# Side-chain swaps in a minibinder for a Nocardia winged helix protein

The target is a winged helix DNA-binding protein from Nocardia.

Target sequence: MIDEQRQPTTAELVDVLQRAVALVRNHFAVNTTRLGVTPVQAKALGHLAEPLTLKELSARLGADLSNTATSVDRLESQGLVQKQIHPADRRARLVTLTPAGEALRVQLEEQVFGSVPALAVLDAEQQRELYALLELVVSH

Starting minibinder sequence: QNYKFTAAEKKLYEEYAIEYFSLAGKKIVPIDGAGNPNGVAELIEEFKKKNGLSDEDFEKFLEFLAQMFDDEALVNRVLDKAKQ

The predicted pose of the binder on its target:
Amino acid sequence: MIDEQRQPTTAELVDVLQRAVALVRNHFAVNTTRLGVTPVQAKALGHLAEPLTLKELSARLGADLSNTATSVDRLESQGLVQKQIHPADRRARLVTLTPAGEALRVQLEEQVFGSVPALAVLDAEQQRELYALLELVVSH
Amino acid sequence: QNYKFTAAEKKLYEEYAIEYFSLAGKKIVPIDGAGNPNGVAELIEEFKKKNGLSDEDFEKFLEFLAQMFDDEALVNRVLDKAKQ
Repeated sequence: MIDEQRQPTTAELVDVLQRAVALVRNHFAVNTTRLGVTPVQAKALGHLAEPLTLKELSARLGADLSNTATSVDRLESQGLVQKQIHPADRRARLVTLTPAGEALRVQLEEQVFGSVPALAVLDAEQQRELYALLELVVSH
Repeated sequence: QNYKFTAAEKKLYEEYAIEYFSLAGKKIVPIDGAGNPNGVAELIEEFKKKNGLSDEDFEKFLEFLAQMFDDEALVNRVLDKAKQ
């Protein structure tokens, strides 16, 4: 059907997009699991290249503060992050990476965030074109 | 989609997920004084060996996890049980 079409239908486009998203999600699930964390934990570690308050991290994750605090507590119990007194406000806590957390963040960049094999079938120009199209859709 | 996993399969794979993340909590942190994430590769091999899982079985388990991670309530239940 699509091979004979000059223009795909909206239904065909949506189907292909959903299948592409599933491939990316599966890559994240597989590789975060292989690194012993969930996708949400991996994303949190990825944002902590610099210290953040729980509120700042919650905003970065697009999650509410309670769920963010739970994720941080689990990461702390795993020895991947720690809470420190905020230097400008002793009542605030900064979430920071431990050395183990920093090592895992680097692994996540290499195996999860920085390389998605399903997208590797596209060359650099094709990826740039895809990015521009998707950004147009999600920004408007 | 739920049709890919039967109710019995979902129950089995949820139990595998609890075990996997319980093991991950024990193996990754604290790992020796270096805190080395290489203990994660040993985690996967130990989990597969302990449960008699082939590579294909483990890949199917990963497909279940991909669906599980979209269900926040299920993830929280699994992780809470994995701490016990």

Every structure here is computed rather than measured, and so is every gain, loss or tie in binding.

1. Is predicted binding preserved, improved or reduced by Y20→N + L62→Q, with the starting binder as the baseline? Reduced. The binder's Y20, in helix 1, lies against target T33 and hydrogen-bonds to its backbone, while its L62, in helix 3, covers target V30 and T33. The mutant cannot be placed reliably on the target. Two polar amides probably make a poor cover for this patch, though either swap could be responsible.

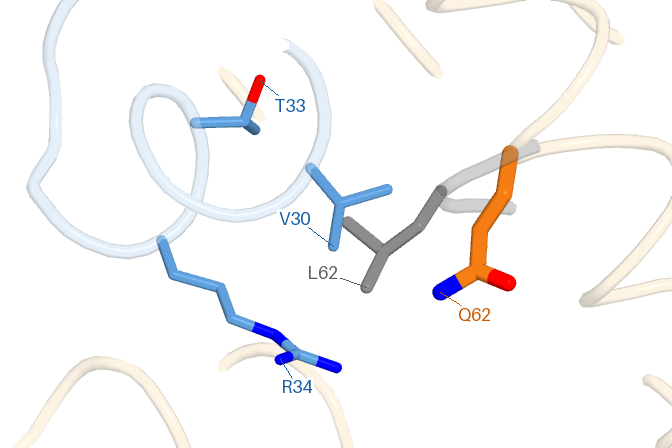
L62→Q, with the old side chain in gray, the new one in orange and target V30, T33 and R34 in blue. These views use one predicted model apiece and draw its polar contacts as dashes; some don't hold up in repeat predictions, and the text doesn't count them.

2. Is the F69→A mutant expected to bind more tightly or more loosely than the baseline? More loosely. F69 extends from binder helix 3 to target A29, T38 and P39. Alanine keeps only a methyl group, and no dependable binding position emerges, which suggests that the ring fills space that matters.

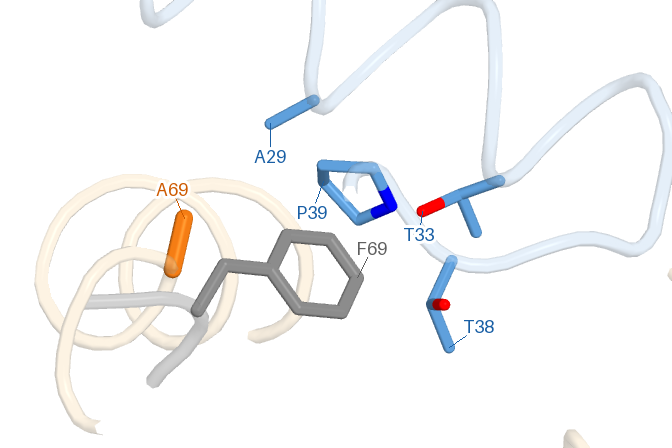
F69→A beside target A29, T33, T38 and P39.

3. Does L43→Y + F69→I improve, impair or maintain modelled binding? It likely impairs it. The binder's L43 has no consistent contact with the target, and the mutant's placement is uncertain. Isoleucine is hydrophobic, but its short, branched shape may not reach across target A29, T38 and P39 as phenylalanine does. The new tyrosine could also contribute to the loss.

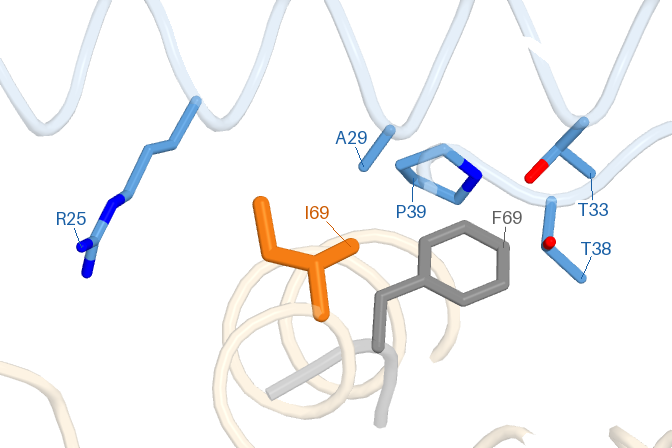
F69→I with target R25, A29, T33, T38 and P39.

4. Going by predicted binding, would I regret ordering Y20→F + V40→M? No, it improves greatly, and this mutant becomes the baseline. The binder's F20 still rests on target T33, although the hydrogen bond disappears with the hydroxyl. In binder helix 2, V40 meets target R34 and L35, whereas M40 meets L35 and G36. The backbone of binder G35 also gains a hydrogen bond to target Q107. Flexible methionine may fit well where the target's helix turns into a loop, but neither swap is tested alone.

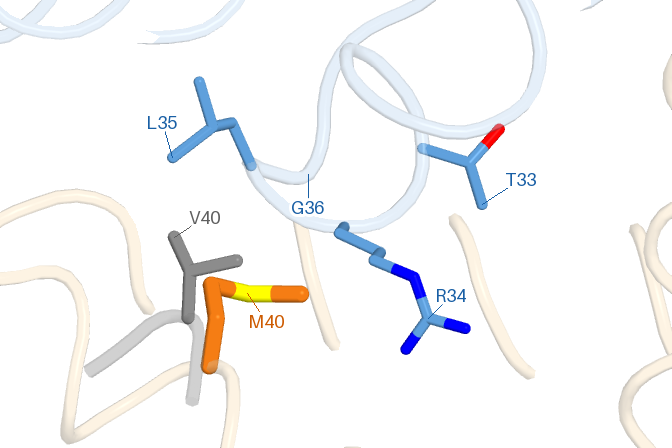
V40→M next to target T33, R34, L35 and G36.

5. Is computed binding preserved, improved or reduced following F69→S? Sharply reduced. A small, polar serine replaces the binder ring that sits on target A29, T38 and P39, and the complex no longer has a convincing arrangement. As with alanine, lost nonpolar contact is the likely cause.

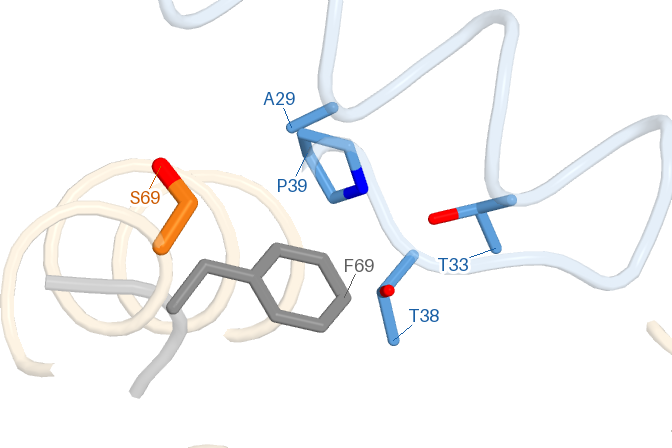
F69→S facing target A29, T33, T38 and P39.

6. Should we expect P30→D + F69→S to bind more tightly or more loosely than the baseline? Far more loosely. The binder's P30 makes no lasting target contact, and the mutant's position is too uncertain to show what aspartate does there. Serine at binder position 69 is very costly by itself, so it may account for the whole drop.

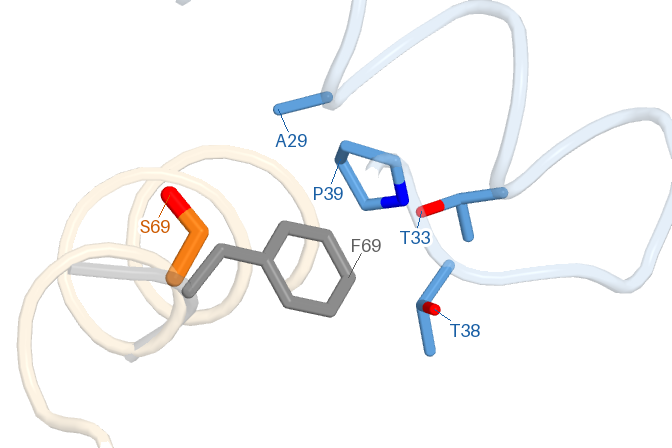
F69→S near target A29, T33, T38 and P39, with the mutant laid onto the earlier design's pose.

7. Is I28→G estimated to improve, impair or maintain binding? It likely impairs it severely. In the baseline, I28 of binder helix 1 leans on target L80, and the mutant has no trustworthy docked position. Glycine removes that hydrophobic side chain and also tends to loosen helices, so both packing and fold may suffer.

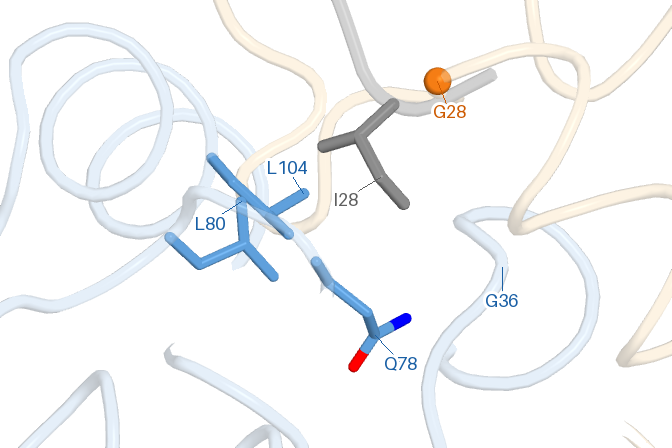
I28→G among target G36, Q78, L80 and L104, with the mutant overlaid on the earlier design's pose.

8. Would I regret ordering F69→S + N76→K? Probably, since predicted binding gets much worse. Besides losing the ring at position 69, the binder gives up N76, a helix 4 residue that hydrogen-bonds to target R74. Lysine could repel that arginine, but there is no reliable structure to confirm it, and the serine alone already causes a large loss.

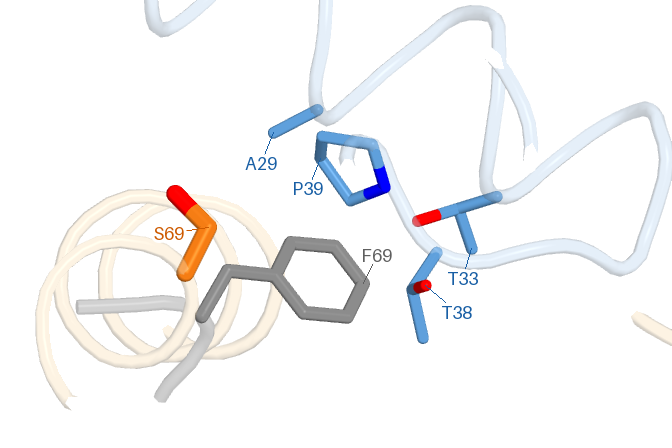
The F69→S swap of this pair, with target A29, T33, T38 and P39.

9. Is modelled binding preserved, improved or reduced after G35→N + L79→K? Greatly reduced. The binder's G35 sits in a loop and bonds through its backbone to target Q107, while its L79 presses against target T38 and R74. How the mutant would sit is unclear. Asparagine may restrict the loop, or lysine may bring an unwelcome positive charge close to target R74.

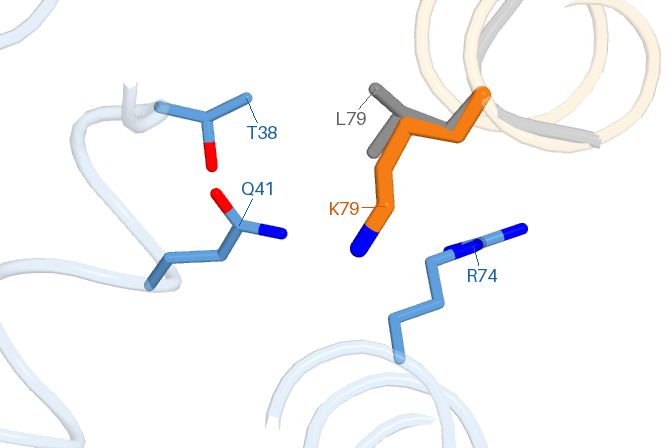
L79→K by target T38, Q41 and R74, with the mutant superimposed on the earlier design's pose.

10. Is the K83→P mutant predicted to bind more tightly or more loosely? Neither: it does about as well, and the baseline stays. The binder's K83 only grazes target S77, and proline makes no regular contact. Proline usually disrupts a helix, but this close to the end of the chain there is probably little to disturb.

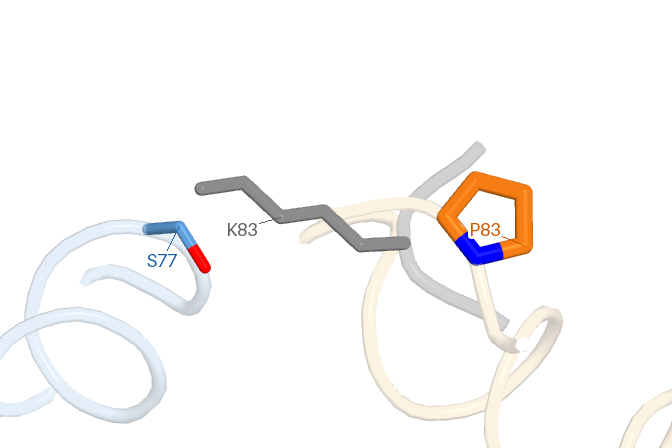
K83→P alongside target S77.

11. Does E63→Q + K83→E improve, impair or maintain computed binding? It likely improves it, and both swaps join the baseline. The binder's E63 has no stable partner on the target, but Q63 hydrogen-bonds to target N26. The binder's E83 lies along target R74 and forms a salt bridge with it, a natural pairing of opposite charges. Together these appear to outweigh the loss of the bond from binder G35 to target Q107, though their shares are unknown.

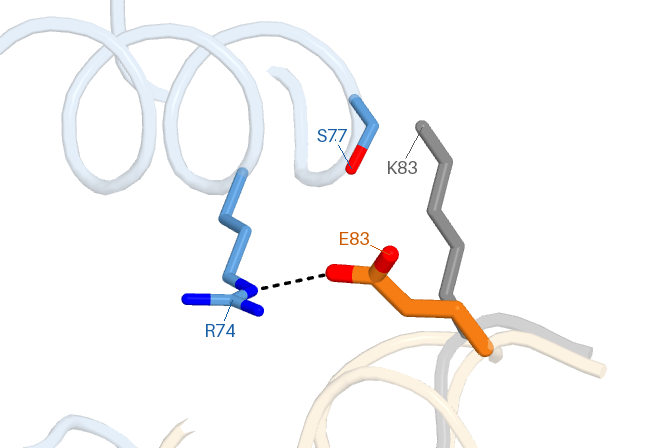
K83→E with target R74 and S77.

12. Is F69→M an order I would regret? Probably, as expected binding falls a long way. Methionine still touches target T38 and P39 but loses A29, while binder A66 picks up a contact with target N26. Even a sizeable hydrophobic replacement falls short, which suggests that this site prefers a broad, flat ring.

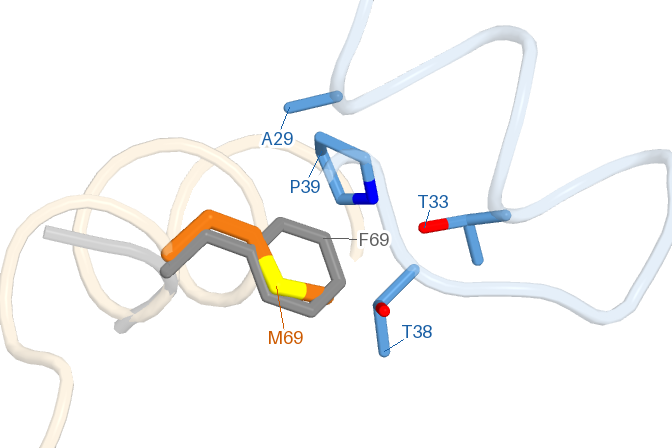
F69→M against target A29, T33, T38 and P39.

13. Is predicted binding preserved, improved or reduced by L62→F + L79→Q? Heavily reduced. The binder's F62 keeps target V30 and T33 and adds R34. Its Q79 stays against target R74 and hydrogen-bonds to it, but lets go of T38. The bond between binder Q63 and target N26 is also lost. The larger ring may nudge helix 3, or glutamine may be a poor substitute for leucine's nonpolar surface.

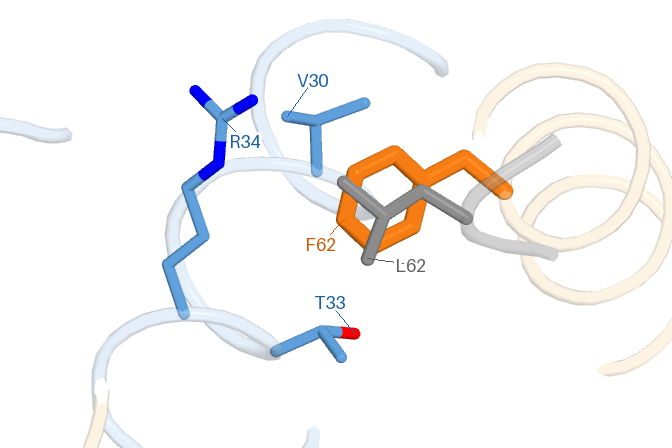
L62→F beside target V30, T33 and R34.

14. Is F21→L + I31→W expected to bind more tightly or more loosely than the baseline? Much more loosely. The binder's F21 rests on target V37 and T38, whereas L21 holds no steady contact. Its W31 keeps the isoleucine's contact with target A103 and adds Q107. Elsewhere, binder A24 gains a backbone hydrogen bond to target Q78, and binder N76 loses a hydrogen bond to target R74. Uncovering the target loop is a plausible cause, though the bulky tryptophan may share the blame.

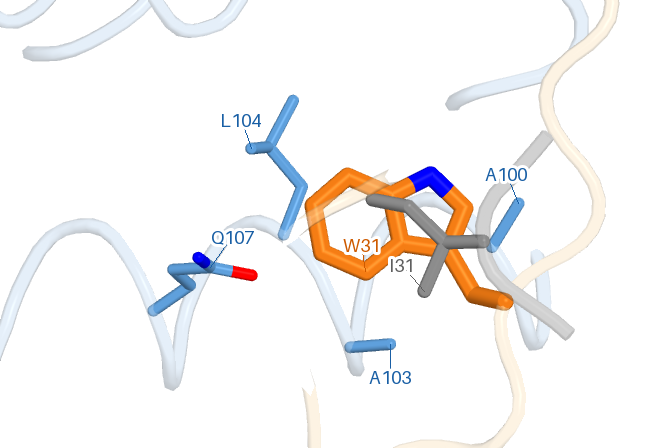
I31→W near target A100, A103, L104 and Q107.

15. Is L65→H estimated to improve, impair or maintain binding? It likely impairs it badly. Histidine keeps the leucine's contact with target T33 and even adds a hydrogen bond to it, while binder F21 slips off target T38. The contacts alone hardly explain so large a drop. One possibility is that burying a polar ring costs more than the new bond repays.

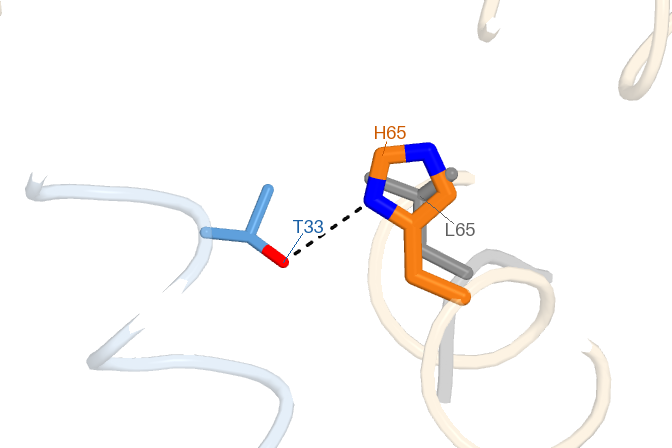
L65→H next to target T33.

16. Would I regret ordering D32→F? No, predicted binding improves, and the swap is carried forward. The binder's D32 has no persistent target contact, while F32 reaches from helix 1 to target L35, L104 and Q107. Other binder residues gain contacts too: F21 with target G36, I28 with target L104, and V29 with target G79. A pair of leucines plausibly suits an aromatic ring better than a charged carboxylate.

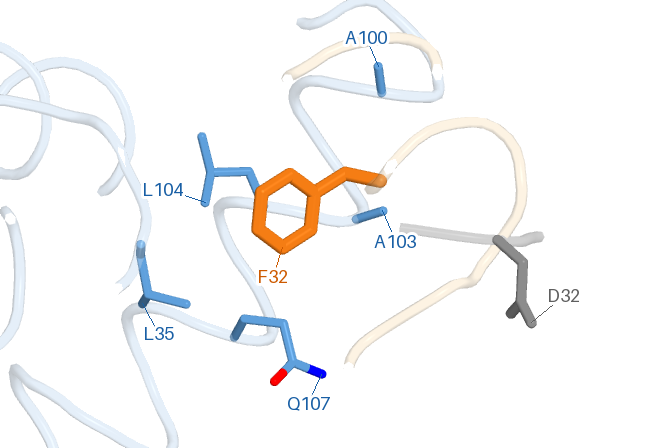
D32→F among target L35, A100, A103, L104 and Q107, with the old binder laid onto the new pose.

17. Is modelled binding preserved, improved or reduced following F20→L + L62→W? Reduced. The binder's L20 only brushes target T33, where phenylalanine makes fuller contact. Its W62 spans target V30, T33 and R34, but the salt bridge from binder E59 to target R34 is gone. Thinner packing at one position, crowding at the other, or both could explain the result.

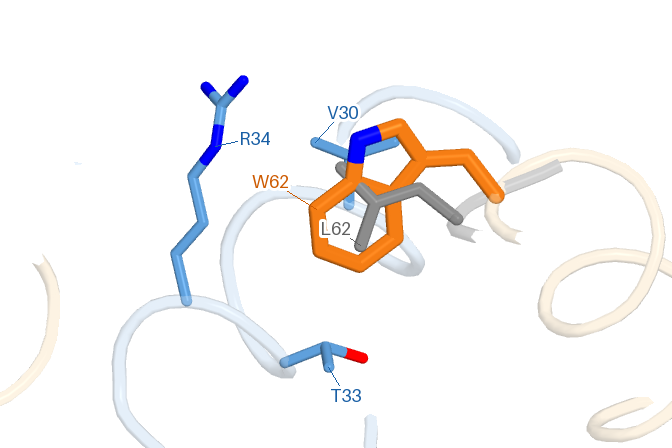
L62→W with target V30, T33 and R34.

The best design overall is mutant 16, which carries Y20→F + D32→F + V40→M + E63→Q + K83→E. It is predicted to bind far better than the starting binder, and its interface is modelled with confidence.

Final sequence: QNYKFTAAEKKLYEEYAIEFFSLAGKKIVPIFGAGNPNGMAELIEEFKKKNGLSDEDFEKFLQFLAQMFDDEALVNRVLDKAEQ

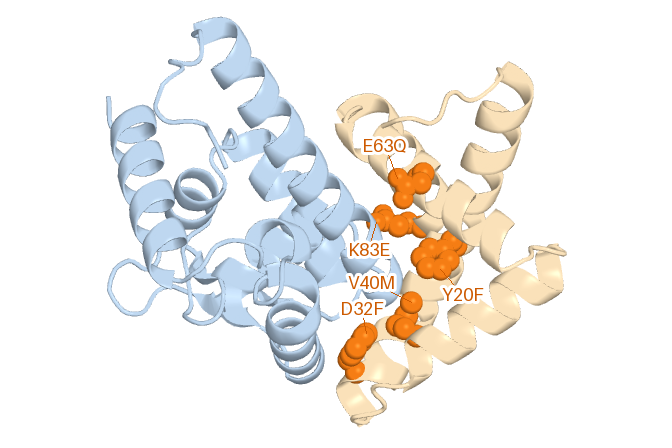
The whole final complex, with the target in pale blue, the binder in pale orange and the side chains that differ from the start as orange spheres.

The predictions favor a hydrophobic cover over the target's stretch from A29 to P39. The clearest preference is for binder F69, since alanine, serine and methionine each do worse as single swaps. The binder's L65 also appears important, as does I28, which reaches target L80 and L104, and a phenylalanine at binder position 32 usefully extends the surface between target L35 and L104. The binder's F20, F21, M40, L62 and L79 add to the cover, although the evidence for them comes only from paired swaps.

Around that core, the predictions favor complementary polar groups. Target R74 is met by binder N76, D80 and E83. Target R34 and R25 pair with binder E59 and D70, and target N26 and N67 hydrogen-bond to binder Q63 and E72. The computed results argue against shrinking the core side chains or making them polar, even for an extra hydrogen bond. More tentatively, they also argue against aromatic bulk at binder position 62 and lysine at binder positions 76 and 79, next to target R74.